# Substitutions in a minibinder against LptC

The target is the bacterial LPS export ABC transporter periplasmic protein LptC.

Target sequence: MTAVSKYRYWLPLLPLLALLAGVYWLDKQVQQEIAVAAGNQRHDPDGIMDNFHATKMDLQGVPRFLLSATQMRHYPDHDTTELDFPRVTMLSSERPPLYVNGNRGNVSSRGDEVLFHENVVVRRDAGGDQSAMTLKTEYLRVLPNQDWVNTDRPVTMFNLNTTVHAIGLEMDNKARTMKLLSQVRSEHHVK

Starting binder sequence: SPYNRYIIRQGGRVVVADDRTPLDGYSPAVRALLRFLRAVSDRFARLAARLASADSDDYELIV

All structures and binding effects described here are computed, not measured.

## Alanine 45 to valine

The first variant changes alanine 45 to valine in the binder's helix, where the alanine only grazes Phe65 and Met90 of LptC. The modelled interface improves, and the substitution is carried forward. Val45 makes no steady target contact itself, although binder Val40 now packs against Phe65 and its backbone hydrogen-bonds to LptC Lys56, roles previously held by binder Ser41. The helix may sit slightly differently, but direct contacts do not explain the gain.

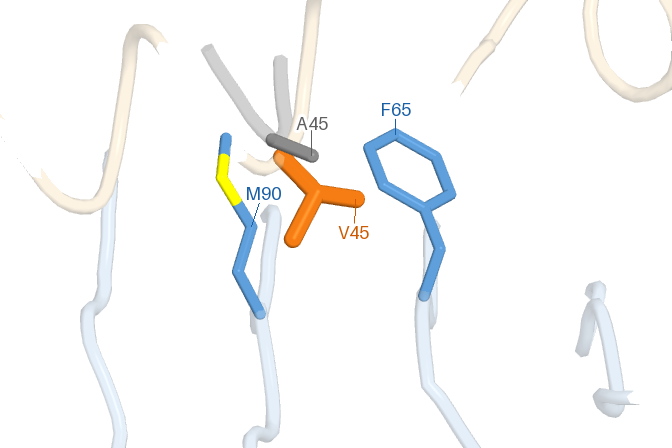
Alanine 45 to valine beside LptC Phe65 and Met90, with the old side chain gray, the new one orange and target residues blue. These views use one predicted model apiece and draw its polar contacts as dashes; the description keeps to bonds found in a majority of the models.

## Leucine 51 to isoleucine

Further along the helix, leucine 51 to isoleucine alters a side chain that rests on LptC Met171. The variant ranks level with the best design so far, and leucine stays. Isoleucine keeps that contact and reaches LptC Leu98, while a few contacts elsewhere lapse. This nonpolar site seems to accept either branching pattern.

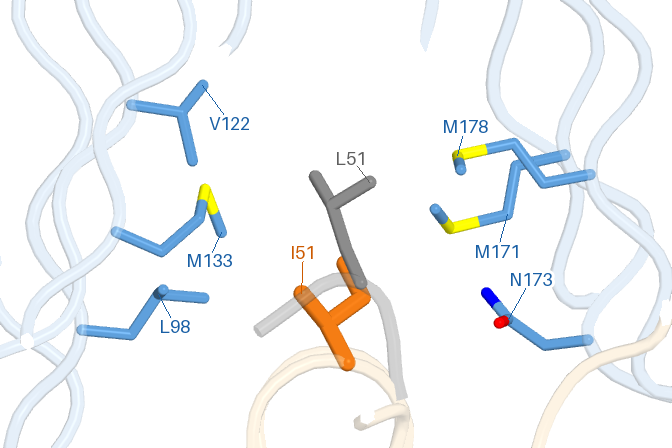
Leucine 51 to isoleucine among LptC Leu98, Val122, Met133 and Met171.

## Alanine 32 to leucine

Binder Ala32, early in the helix, packs against LptC His74. Changing alanine 32 to leucine is expected to reduce affinity and is not adopted. Leucine finds no partner beyond His74, and nearby binder Pro28 loses its contact with LptC Asp46. The added bulk probably holds this end of the helix away from the target.

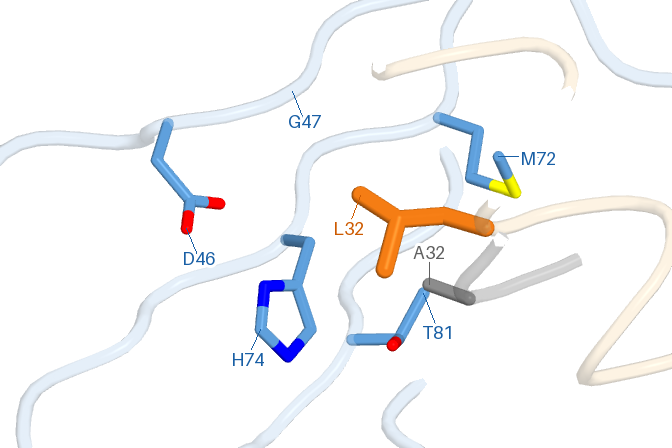
Alanine 32 to leucine near LptC Asp46, Met72 and His74.

## Alanine 29 to arginine

One helical turn earlier, alanine 29 to arginine replaces a methyl group lying against Gly47, Ile48 and Met49 of LptC. The modelled interface deteriorates sharply, so alanine remains. Arginine touches the same residues and forms no salt bridge. A long, charged side chain is probably costly to accommodate against this close, largely nonpolar surface.

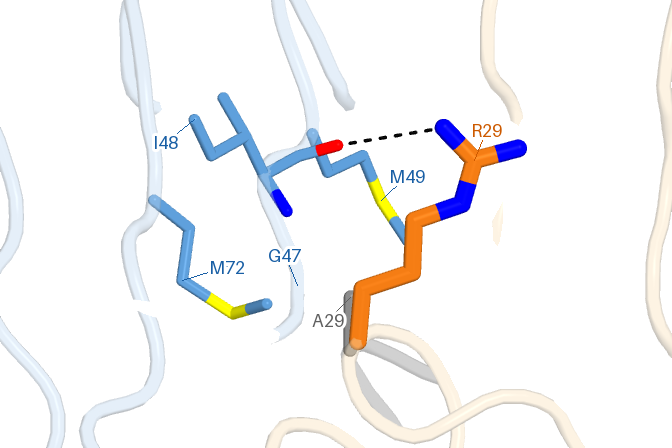
Alanine 29 to arginine against LptC Gly47, Ile48 and Met49.

## Tyrosine 6 to lysine

Tyrosine 6 to lysine falls in the binder's first strand, which pairs with a target strand, and the tyrosine packs against LptC Lys56. This variant ranks far lower and is discarded. It yields no reliable bound arrangement, so new contacts cannot be assigned. An aromatic ring can lie along the hydrocarbon part of a lysine, and losing that support may unsettle the strand pairing.

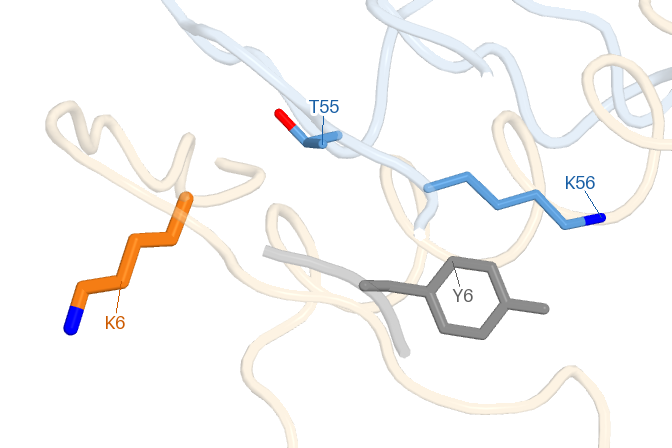
Tyrosine 6 to lysine near LptC Thr55 and Lys56, with the variant laid onto the earlier design's pose.

## Arginine 46 to lysine

Arg46 of the binder's helix only brushes LptC Asp147 and Asn173. With arginine 46 to lysine, predicted affinity is essentially unchanged, and the best design so far stands. Lysine has no persistent target contact, which suggests that one peripheral positive side chain serves as well as the other.

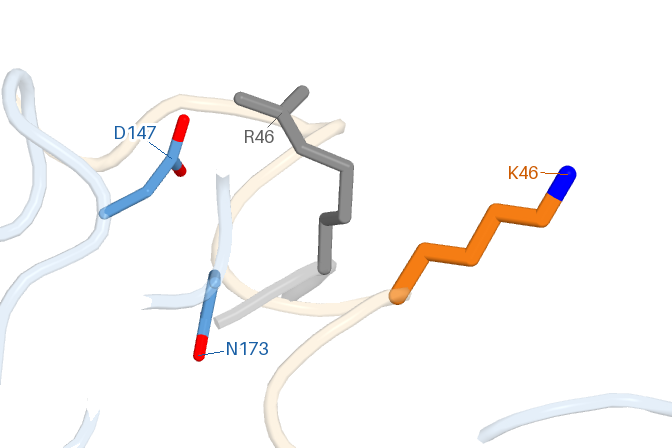
Arginine 46 to lysine near LptC Asp147 and Asn173.

## Glutamine 10 to tyrosine

In the first strand, binder Gln10 packs against LptC Met49 and Asp50 and hydrogen-bonds to the Asp50 backbone. Substituting glutamine 10 to tyrosine is expected to enhance affinity, and this variant becomes the best design so far. Tyrosine gives up the hydrogen bond and packs against Met49 and LptC Phe52. Covering these nonpolar side chains with a ring appears to be worth more than the polar contact.

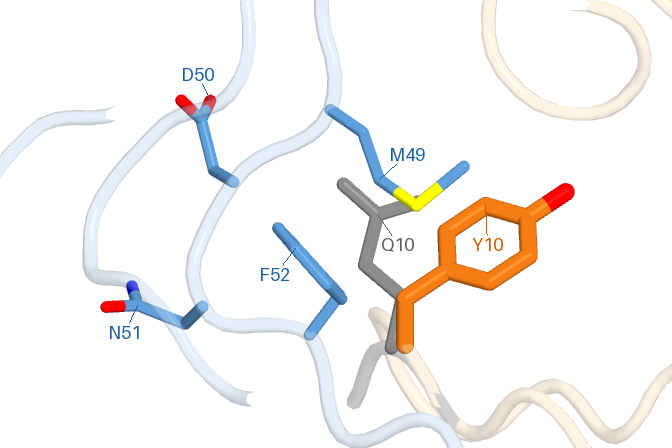
Glutamine 10 to tyrosine beside LptC Met49, Asp50 and Phe52.

## Tyrosine 6 to glutamate

Tyrosine 6 to glutamate places a negative charge where the binder's ring lies against LptC Lys56. The variant ranks far below the best design so far and is dropped. Again the binder has no dependable placement, even though glutamate could in principle pair with lysine. Since both charges fare badly, the likely cause is loss of the tyrosine, whether for its packing or its support of the strand.

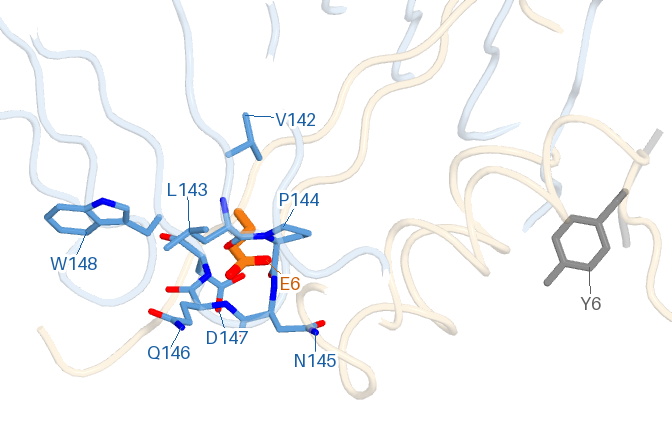
Tyrosine 6 to glutamate, with the variant laid onto the earlier design's pose and LptC Val142 through Trp148 drawn.

## Valine 45 to alanine

Valine 45 to alanine restores the starting residue at a helix position that, in the design carrying Tyr10, packs against LptC Arg64, Phe65 and Met90. The modelled interface deteriorates, and valine is retained. Alanine barely reaches Met90, and the hydrogen bond to LptC Lys56 passes from binder Val40 back to Ser41. Valine is thus preferred in both backgrounds, perhaps because its bulk helps seat the helix.

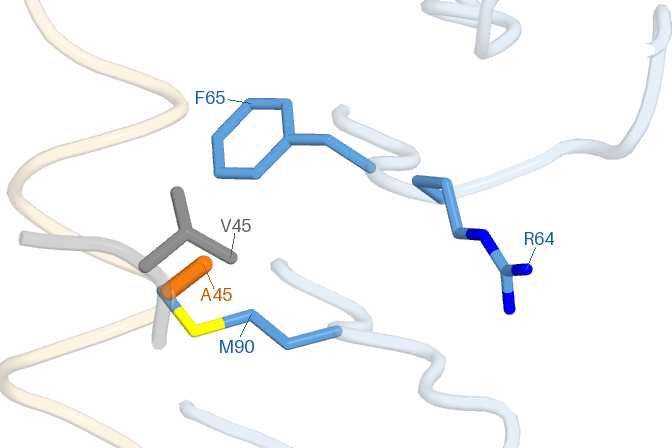
Valine 45 to alanine beside LptC Arg64, Phe65 and Met90.

## Isoleucine 62 to valine

In the binder's C-terminal strand, Ile62 packs against LptC Thr177 and Lys179 and makes backbone hydrogen bonds with Met178 and Leu180. Shortening isoleucine 62 to valine leaves the ranking about where it was, and isoleucine stays. Valine keeps only the Lys179 packing and the Leu180 pairing. Being well suited to strands, it apparently preserves enough of this edge.

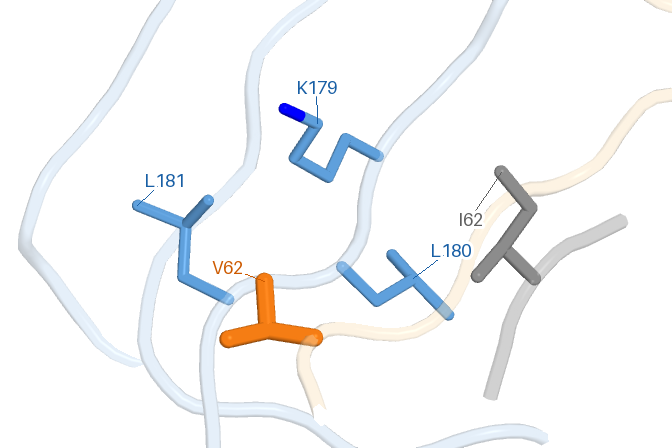
Isoleucine 62 to valine near LptC Lys179, Leu180 and Leu181, with the old binder laid onto the new pose.

## Alanine 54 to tryptophan

Alanine 54 to tryptophan enlarges a residue in the loop after the binder's helix, where alanine contacts LptC Gln130. The variant ranks higher and becomes the best design so far. Tryptophan packs against Met133, Met157, Phe158, Val164 and Met178 of LptC. Its broad ring probably buries a hydrophobic patch that alanine is too small to reach.

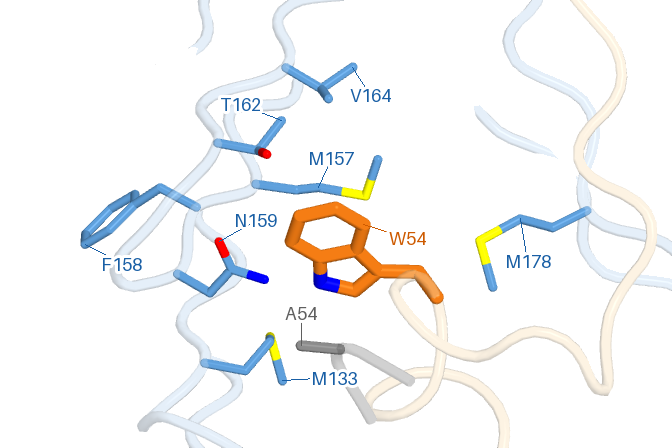
Alanine 54 to tryptophan among LptC Met133, Met157, Phe158, Val164 and Met178, with the old binder laid onto the new pose.

## Arginine 50 to glycine

Arginine 50 to glycine removes a binder helix side chain that packs against LptC Met171 and lies close to the positively charged LptC Arg176. The modelled interface improves, and glycine is carried forward. It scarcely touches the target, but binder Leu47 and Leu51 gain packing on LptC Val142 and Val149, respectively. Relief of charge repulsion and a closer fit plausibly outweigh glycine's usual cost to a helix.

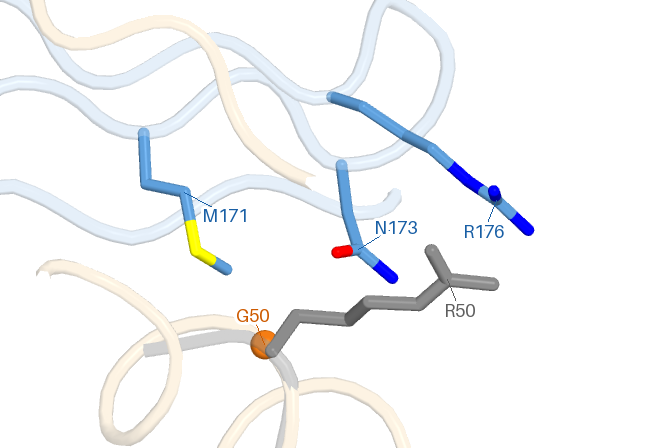
Arginine 50 to glycine near LptC Met171, Asn173 and Arg176.

## Aspartate 58 to glutamine

Asp58, in the loop before the binder's C-terminal strand, has only marginal contact with LptC Arg176. Neutralizing it, aspartate 58 to glutamine, has no appreciable effect on predicted affinity and is not kept. Glutamine is just as loosely engaged, so the negative charge seems to contribute little.

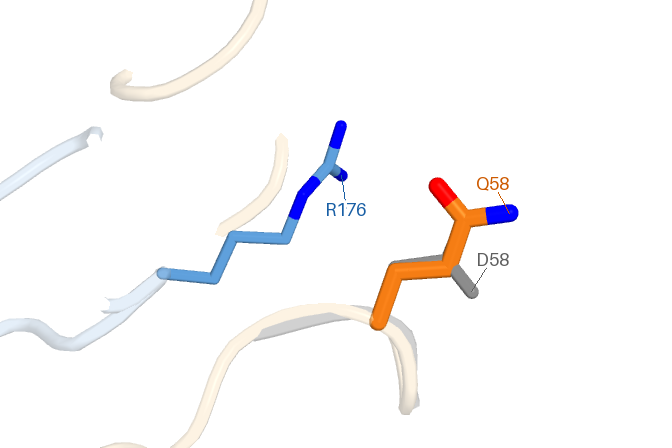
Aspartate 58 to glutamine near LptC Arg176.

## Isoleucine 62 to leucine

Isoleucine 62 to leucine reshapes the binder strand residue that lies against LptC Thr177 and Lys179. The two designs rank alike, so isoleucine remains. Leucine preserves both contacts and the backbone bonds to LptC Met178 and Leu180. Together with the valine result, this suggests that the exact aliphatic shape matters little here.

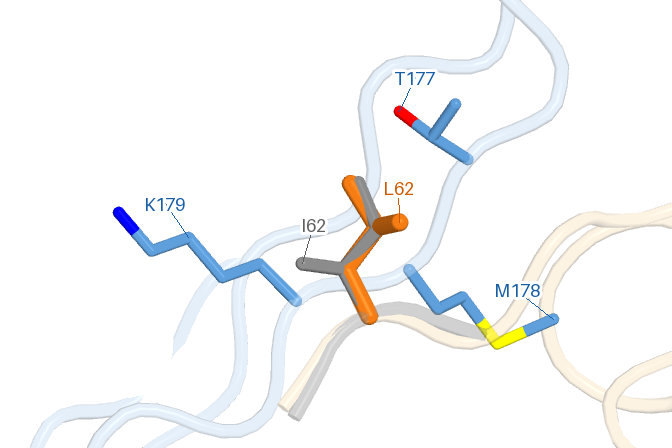
Isoleucine 62 to leucine beside LptC Thr177, Met178 and Lys179.

## Serine 53 to isoleucine

At the end of the binder's helix, Ser53 lightly touches LptC Met178. Changing serine 53 to isoleucine is expected to reduce affinity greatly, and the variant is set aside. Isoleucine merely skims LptC Arg124, while binder Phe44 loses its packing on LptC Val100 and binder Asp42 its salt bridge to LptC Lys56. A bulky, branched residue may distort the helix end beside Trp54, though the contacts do not account for so large a loss.

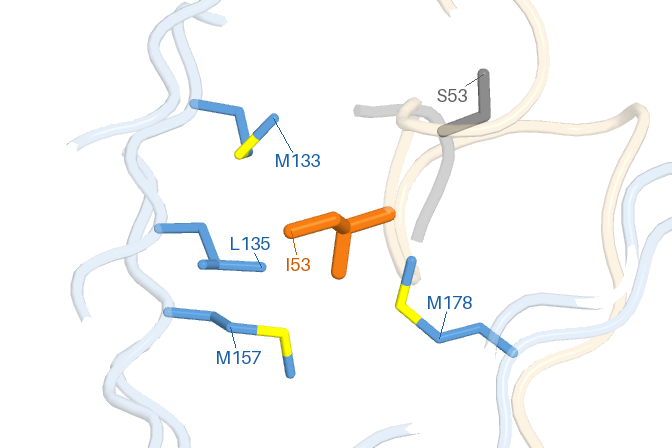
Serine 53 to isoleucine near LptC Met133, Leu135, Met157 and Met178.

## Leucine 47 to alanine

Leucine 47 to alanine trims a binder helix residue that packs against LptC Val142, Asp147, Val149, Met171 and Asn173. The modelled interface holds steady, and the best design so far keeps its leucine. Alanine makes only faint contacts, while binder Phe36 and Phe44 pick up LptC Val114. Such adjustments may compensate, so a residue with extensive contacts need not be essential.

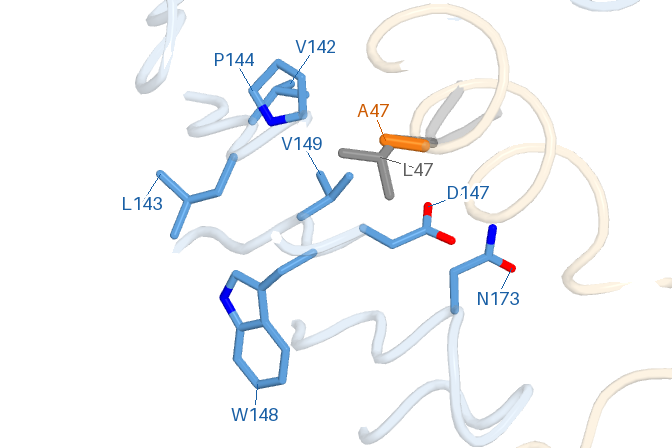
Leucine 47 to alanine near LptC Val142, Asp147, Val149 and Asn173.

## Asparagine 4 to tyrosine

Binder Asn4, just before the first strand, packs against LptC Lys56. After substitution of asparagine 4 to tyrosine, the design ranks about the same, and asparagine is retained. The ring extends to LptC Asp58 and Leu59, but contacts at this edge may be too exposed to add much.

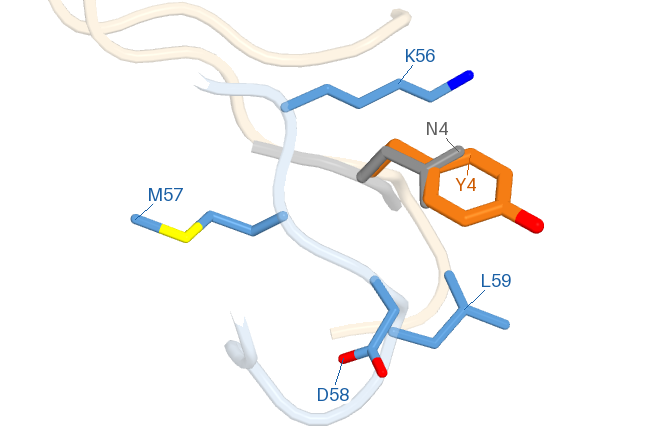
Asparagine 4 to tyrosine beside LptC Lys56, Asp58 and Leu59.

## Arginine 46 to lysine alongside Tyr10, Gly50 and Trp54

Arginine 46 to lysine is now made in the updated binder, where the arginine still only brushes LptC Asp147 and Asn173. Predicted affinity hardly moves, and arginine stays. This time lysine forms a salt bridge with Asp147. An ion pair near solvent often gains little over hydration of its separate charges, which may explain the indifference.

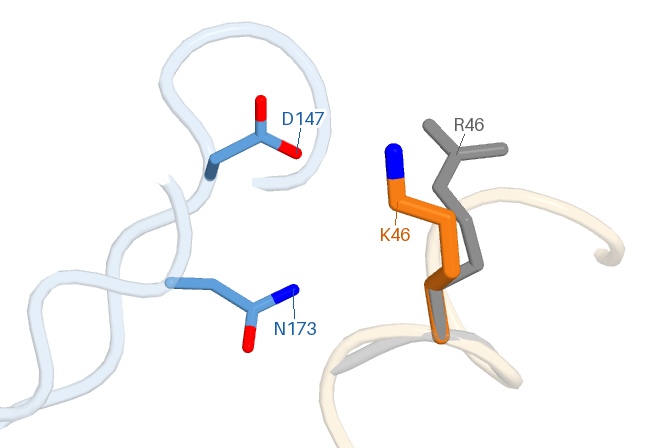
Arginine 46 to lysine in the updated binder, near LptC Asp147 and Asn173.

## The resulting design and what LptC asks of a binder

The best design overall combines glutamine 10 to tyrosine, alanine 45 to valine, arginine 50 to glycine and alanine 54 to tryptophan. It ranks far higher than the starting design, and its interface is predicted with confidence.

Final binder sequence: SPYNRYIIRYGGRVVVADDRTPLDGYSPAVRALLRFLRAVSDRFVRLAAGLASWDSDDYELIV

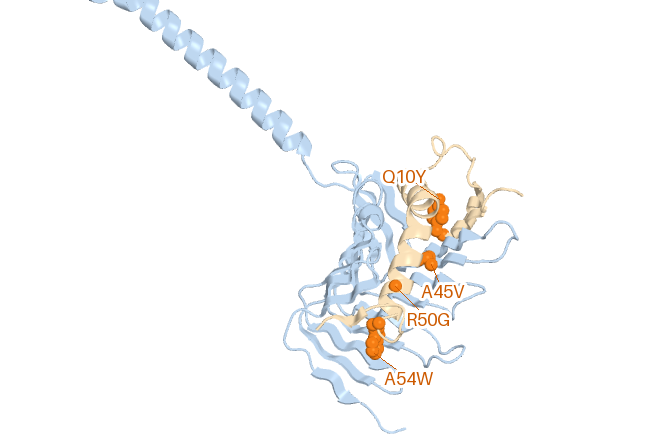
The whole final complex, with LptC pale blue, the binder pale orange and side chains that differ from the start shown as orange spheres.

The predictions favor a binder that pairs strands with LptC around His53 to Met57 and Arg176 to Leu180, and lays a hydrophobic helix face between them. Binder Leu33, Phe36, Phe44 and Leu51 supply much of that face, though only Leu51 is varied here. Aromatic side chains are favored at binder position 6 against LptC Lys56, at 10 against Met49 and Phe52, and at 54 against the patch around Met133, Met157 and Phe158. Valine is preferred to alanine at 45, while 51 and 62 accept the similar aliphatic residues tried.

Small side chains are favored at binder positions 29, 32, 50 and 53. The predictions argue against charge in place of Tyr6, bulk where the helix approaches the target closely, and arginine at 50 near LptC Arg176. Peripheral changes at 4, 46 and 58 bring little predicted benefit, even when they add contacts.